Antibody mutants against a Fido domain-containing protein

The antibody Fv studied here covers a mostly helical surface of a Fido domain-containing protein, where acidic side chains lie among aliphatic and aromatic ones. All structures and binding changes described are predicted by a model, not measured.

Target sequence: MSLISSTFVIAVHDEILLQTGVGRTGCHIEKLESVLSRIDQQMYYSNVSDIFEIAAWFGIAISKGHAFVDGNKRTGLAVMLTYLEIQGVTIQEQTGLDDLMVDIVESQEEHELLAKIVAEFLYELSII

Starting design: VH: EVQLVQSGAEVKKPGESLKISCKGSGYTFTDYSIGWVRQMPGKGLEWMGIIFLRRSIIRYSPSFQGQVTISADKSISTAYLQWSSLKASDTAMYYCARSNIPGKNNDGYGYWGQGTLVTVSS VL: QSVLTQPPSVSGAPGQRVTISCTGSSSISKSGNDVHWYQQLPGTAPKLLIYGNNKRPSGVPDRFSGSKSGTSASLAITGLQSEDEADYYCQSLELITFVGVFGGGTKLTVL

Modelled complex:
């Protein structure tokens, strides 16, 4: 089913904080697990199999979900990119990704539409 | 040869509906986006909206949201621009334009239709 | 909502260099908000002249060049020729919302 566990997301988060030295650690584990479980259910009921759209759903949910004290946007971005890497897709050009994550957090679009928009953007960056 | 062929000129009255078309050929239709551009007589270009055909995402300029409907029929490689009730101020040239590079969304409009002149007068 | 401001007109003599400015409100931190340029000859559809700030499509002479710095972009035309007399538009597409905007256009007159 989902390739994304709470343990994996926490590991990505902690690596970001370790490498950058910026931000406080801390995770609300039950909140994170709830966020990930809702995405899995959404993908199942909406029959989502597009890897870019799946990546987008996780990036959106993690960045907006507030499961971490700090680094939610950075973690959302990193999980999104790492998921694509596991699927055999490397995003070579990362121009605009920080702005993307800000816009995701600020967006009031329904998550289903937002996921498709983000998926188009990620797909564009994957073709070089 | 990449071509965008638009439907012919229209003369309409206020309140009438209209659907104009833009048929793409010589390329894989779903790999690109189609934008719509208005040019009123003697005026500049106005961006109206866009359809991304891969995921059927439609976005409008705030100025045109609710004023027109953008759609496509992928089986015949055709995009559409539609009004439910025309106004005299809709009198303009309307262009469709295709994105430049496959799968890119911000690389300009490399290919343009010939334009469809819409005249709305009472 | 982005606004792109262009001078209404510019002029130059044959062989000279002219520049056309395009000023927006976007910051440099939105580096994915590329600027594109179009030439529109009278009675014709627009033609892509510069994309991605500074790239020329095949068939566009190298005397046309573009640049972007901060919230401003510029189209430069060197070796001005009578056939360059046209309207020129800048355009950008907001990276995340995919909402586009054209500048108001600049009429280039060749003296």

Residues are numbered sequentially along each chain, not by an antibody scheme. Each mutant is made from, and compared with, the best design so far, called the incumbent.

What happens with heavy-chain R55H and light-chain L95I? Computed binding goes down sharply. In the starting design, the arginine forms salt bridges with target D50 and E120, and the leucine rests on target F121. The mutant cannot be placed reliably on the target, so its contacts are unknown and neither mutation can be singled out.

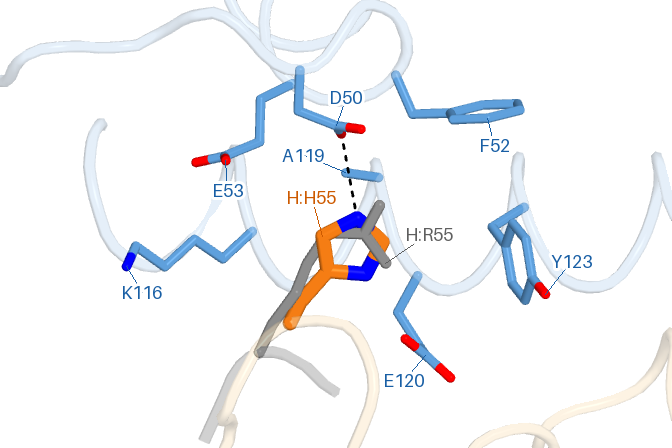
Heavy-chain R55H near target D50 and E120, with the old side chain gray, the new one orange and target residues blue. Only one of the repeated predictions is pictured each time, with dashes for its possible hydrogen bonds; the description keeps to bonds found in a majority of the models.

How does heavy-chain I57M fare? Computed binding is about the same, and the starting design stays. Methionine keeps the isoleucine's contacts with target K116 and I117 while trading E120 for L113, apparently an even exchange between hydrophobic side chains.

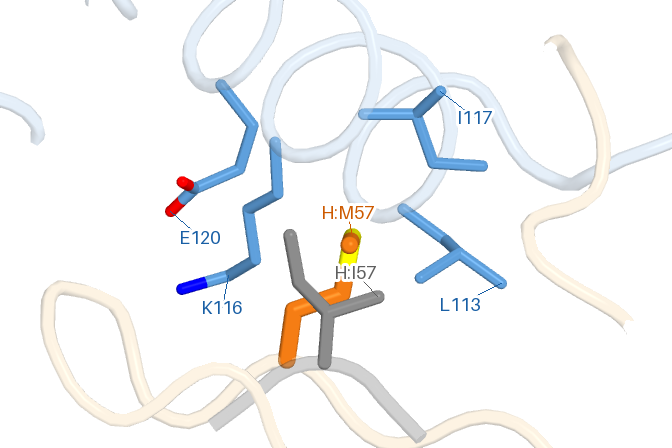
Heavy-chain I57M beside target L113, K116, I117 and E120.

What does heavy-chain G103Y/K104H do? It makes a poorer predicted binder. Tyrosine lies against target Y123 and I127, which glycine only grazes, but histidine loses the lysine's hydrogen bonds to the target backbone at E124 and I127, along with most of its packing. That loss may outweigh the added contact.

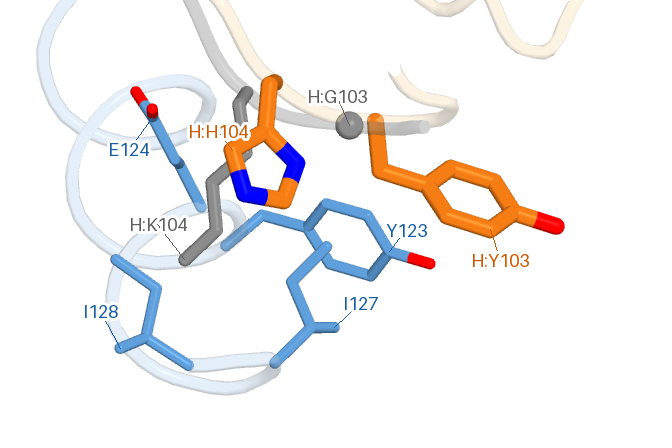
Heavy-chain G103Y/K104H with target Y123, E124 and I127.

What follows from heavy-chain R59H with light-chain K30E? The mutant is a far poorer predicted binder, with no dependable model of the complex. It removes the arginine that pairs with target E109 and puts an acid where the lysine brushes target D99. Both mutations plausibly worsen the charge match with this acidic surface.

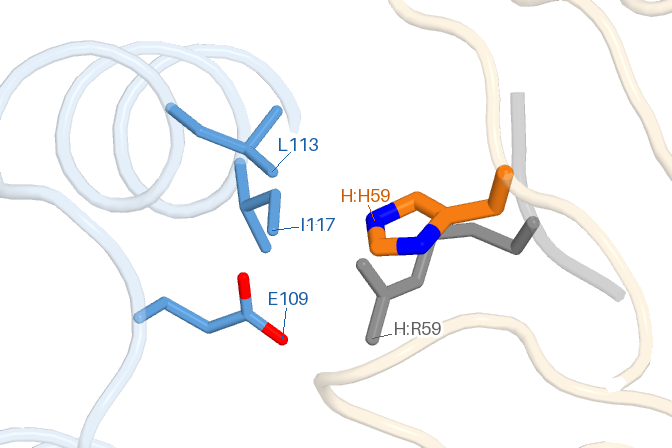
Heavy-chain R59H near target E109, L113 and I117.

How does heavy-chain R55Y compare? It is a better predicted binder and becomes the incumbent. Tyrosine gives up the salt bridges to target D50 and E120, but hydrogen-bonds to D50 and extends the packing from A119 and E120 to D50, E53 and K116. A broad ring with a polar tip seems to suit this site better than a positive charge.

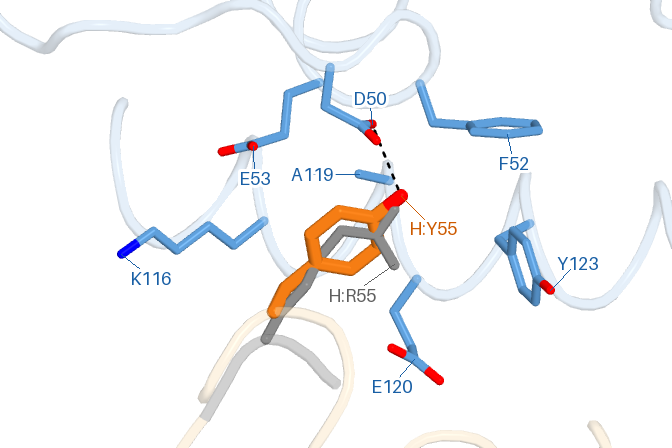
Heavy-chain R55Y among target D50, E53, K116, A119 and E120.

What is the effect of heavy-chain R54F/G103R? Computed binding hardly moves, so the pair is not kept. Phenylalanine loses the old arginine's contact with target Y123, while the new arginine picks up Y123 and forms a salt bridge with target E120. One loop may be making up for the other.

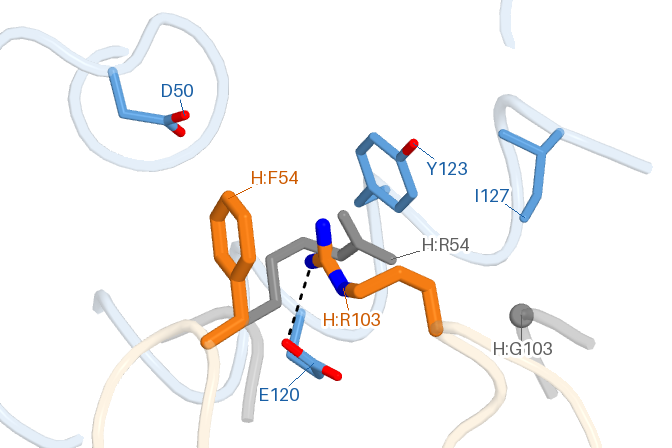
Heavy-chain R54F/G103R with target D50, E120 and Y123.

Where does light-chain K30H/I96K lead? Computed binding falls steeply. The incumbent's lysine pairs with target D103, and its isoleucine sits against target D103 and I117. The mutant's placement is uncertain, but losing a salt bridge and putting a charge into a partly hydrophobic site could both contribute.

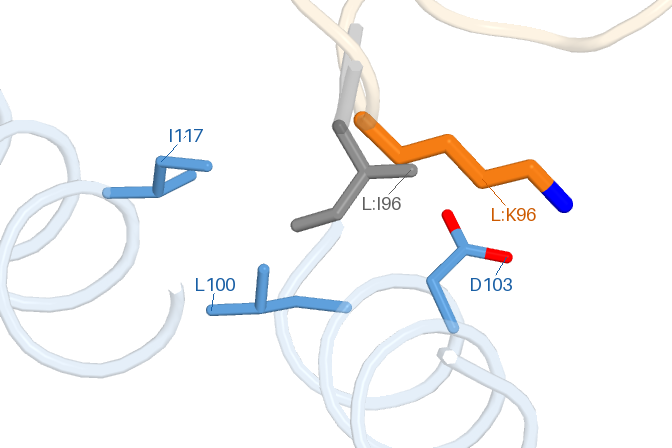
Light-chain I96K, laid onto the incumbent's pose, near target L100, D103 and I117.

What comes of heavy-chain I34A with light-chain L95R? Computed binding goes up, and both mutations are carried forward. Arginine retains the leucine's contact with target F121 and adds a salt bridge to D103 and a hydrogen bond to the backbone of D99. Heavy-chain position 34 has no consistent target contact before or after, so the arginine is the likelier cause, though it is not tested alone.

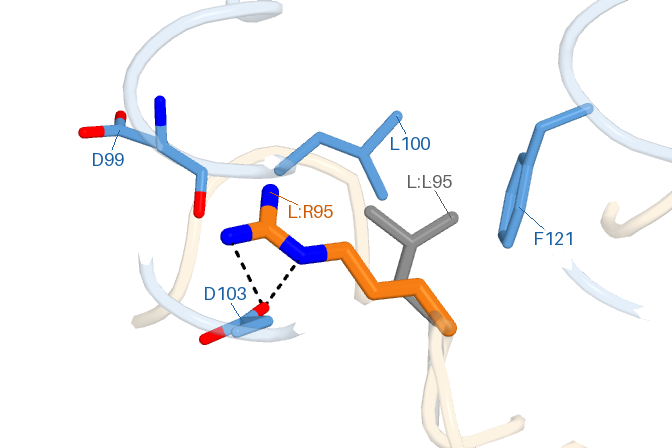
Light-chain L95R beside target D99, L100, D103 and F121.

How does light-chain K30Y/I96D turn out? It is a much poorer predicted binder, and no trustworthy pose emerges. The lysine's salt bridge to target D103 is removed, and aspartate replaces an isoleucine nestled against target L100 and D103. Lost packing and repulsion between acids are reasonable suspects.

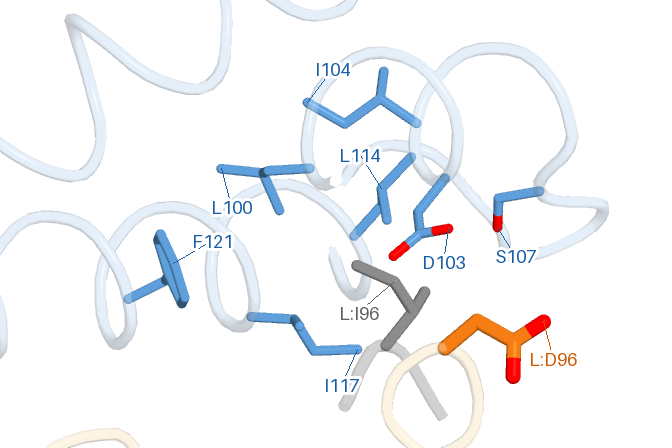
Light-chain I96D near target L100, D103, I117 and F121.

What does heavy-chain F52H/N105I bring? Computed binding goes down. Histidine keeps the phenylalanine's contact with target E120 and adds a hydrogen bond to it. Isoleucine loses the asparagine's side-chain hydrogen bonds to target E124 and the E120 backbone, and no longer packs against E120, though its own backbone bonds to E124. With gains and losses mixed, the contacts do not settle the cause.

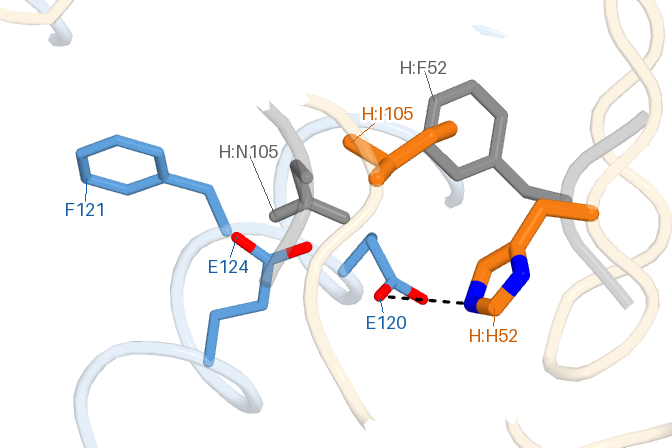
Heavy-chain F52H/N105I with target E120, F121 and E124.

What if heavy-chain Y55R restores the starting residue? The result is a poorer predicted binder. The salt bridges to target D50 and E120 return, but the packing shrinks to A119 and E120. Tyrosine's advantage therefore holds in this newer background too.

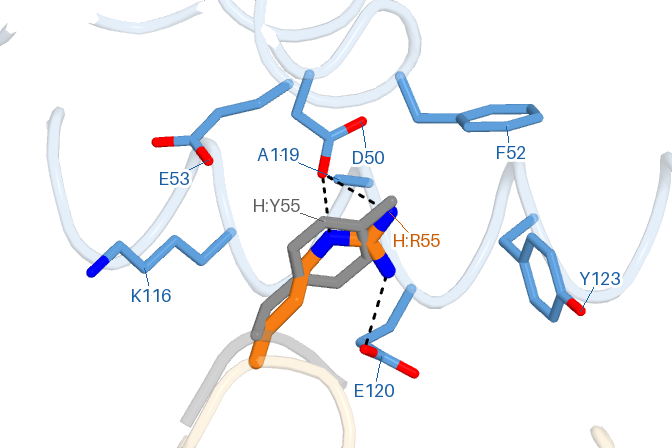
Heavy-chain Y55R among target D50, E53, K116, A119 and E120.

How do heavy-chain R54K and light-chain F98Y perform together? Computed binding drops. Lysine touches target Y123 as arginine does, while tyrosine keeps the phenylalanine's contact with target I117 but loses F121. The added hydroxyl may fit this hydrophobic patch badly, although the lysine could share the blame.

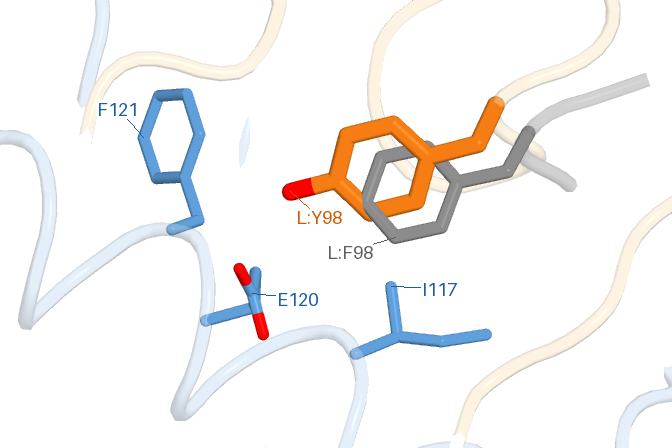
Light-chain F98Y beside target I117, E120 and F121.

What results from heavy-chain K104H with light-chain R95E? This mutant is a far poorer predicted binder. Histidine gains a hydrogen bond to target E124, but neighbouring heavy-chain N105 loses its own. Glutamate still touches target F121, yet sets a negative charge beside D103 where arginine makes a salt bridge, which probably accounts for much of the decline.

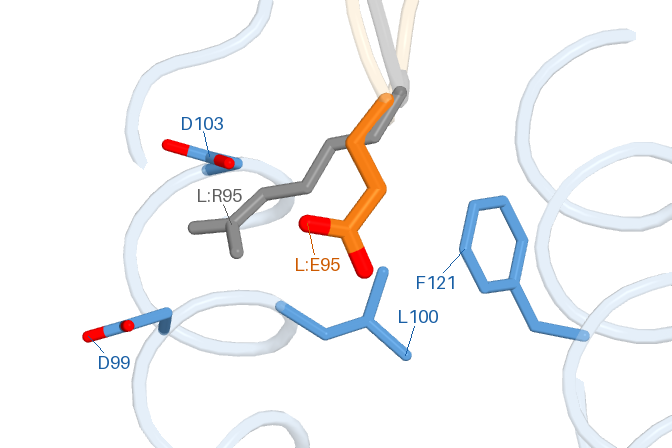
Light-chain R95E near target D99, D103 and F121.

What happens with heavy-chain Y55M? Computed binding goes down. Methionine reaches target E53, K116 and E120, but lacks the tyrosine's hydrogen bond to D50 and its packing against D50 and A119. A flexible hydrophobic chain appears to do only part of the ring's job.

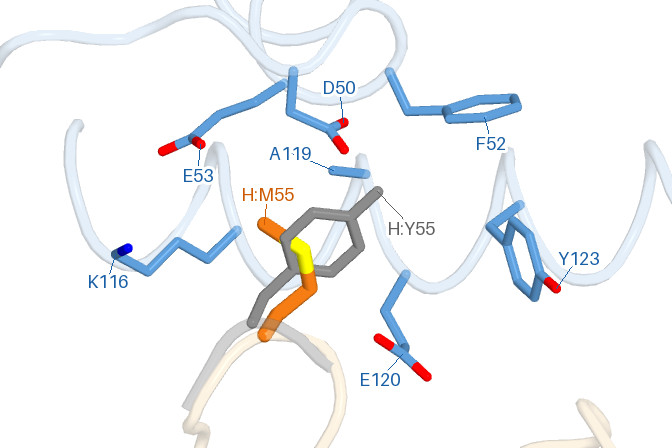
Heavy-chain Y55M among target D50, E53, K116, A119 and E120.

How does heavy-chain R54Q with light-chain R95F compare? Computed binding goes down a long way. Glutamine preserves the contact with target Y123. Phenylalanine lies against target L100 and F121 but cannot reproduce the arginine's bonds to D103 and the D99 backbone, and elsewhere some heavy-chain packing against target K116 and E124 is lost. Hydrophobic contact alone seems a poor substitute at light-chain position 95.

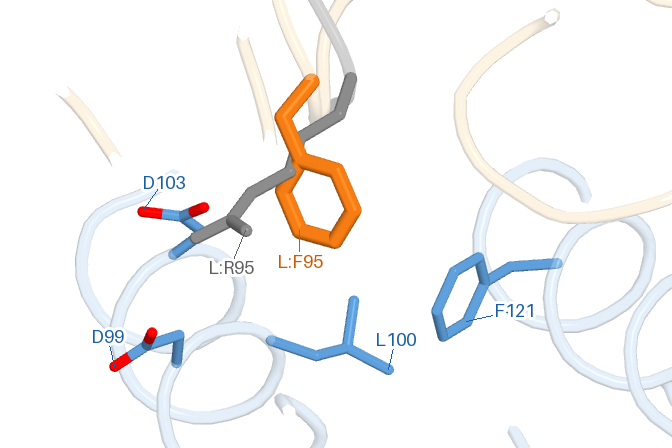
Light-chain R95F beside target D99, L100, D103 and F121.

What is the effect of heavy-chain N105V with light-chain F98L? The mutant is a better predicted binder and becomes the incumbent. Valine gives up the asparagine's side-chain hydrogen bonds, but stays against target E120 and E124, adds F121 and bonds to E124 through its backbone. Leucine covers target I117 and F121 as phenylalanine does, and heavy-chain K104 gains a salt bridge to target E124. A closer hydrophobic fit around F121 may explain the gain, though neither mutation can be credited separately.

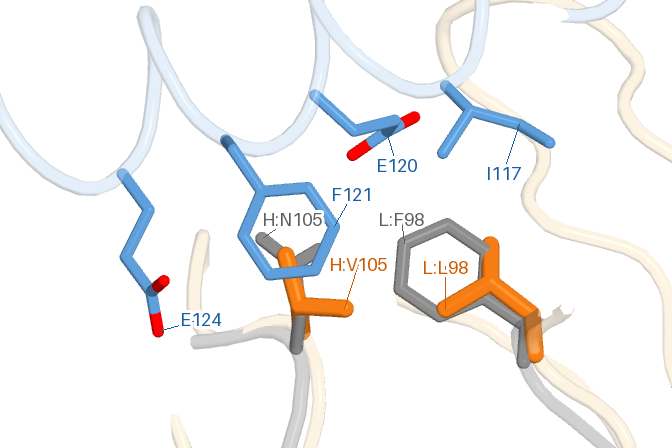
Heavy-chain N105V and light-chain F98L with target I117, E120, F121 and E124.

This last incumbent ranks highest in the series and is a far better predicted binder than the starting design, with a confidently modelled interface. It carries heavy-chain I34A/R55Y/N105V and light-chain L95R/F98L.

Final design: VH: EVQLVQSGAEVKKPGESLKISCKGSGYTFTDYSAGWVRQMPGKGLEWMGIIFLRYSIIRYSPSFQGQVTISADKSISTAYLQWSSLKASDTAMYYCARSNIPGKVNDGYGYWGQGTLVTVSS VL: QSVLTQPPSVSGAPGQRVTISCTGSSSISKSGNDVHWYQQLPGTAPKLLIYGNNKRPSGVPDRFSGSKSGTSASLAITGLQSEDEADYYCQSLERITLVGVFGGGTKLTVL

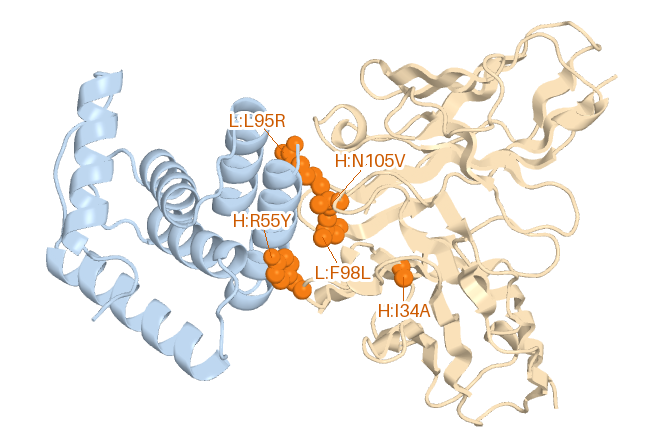
The whole final complex, with the target pale blue, the binder pale orange and side chains that differ from the start as orange spheres.

On this target, the predictions favor hydrophobic packing around I117 and F121. It comes from heavy-chain I57 and V105 and light-chain I96 and L98, all aliphatic, and methionine does about as well at heavy-chain position 57. They also favor positive partners for particular acids: light-chain R95 for target D103, heavy-chain R59 for target E109 and heavy-chain K104 for target E124. Heavy-chain F52 and R54 add packing against target E120 and Y123, respectively.

A nearby acid does not always call for a positive charge, however. At heavy-chain position 55, tyrosine is preferred to both arginine and methionine, probably because it combines broad packing with a hydrogen bond to target D50. This is the firmest preference, since single mutations isolate it.

The cautions rest on paired mutations and are less certain. The predictions disfavor acids at light-chain positions 30, 95 and 96, near target D99 and D103, as well as either charge in place of light-chain I96, phenylalanine in place of light-chain R95, tyrosine at light-chain position 98 and histidine in place of heavy-chain R59 or K104.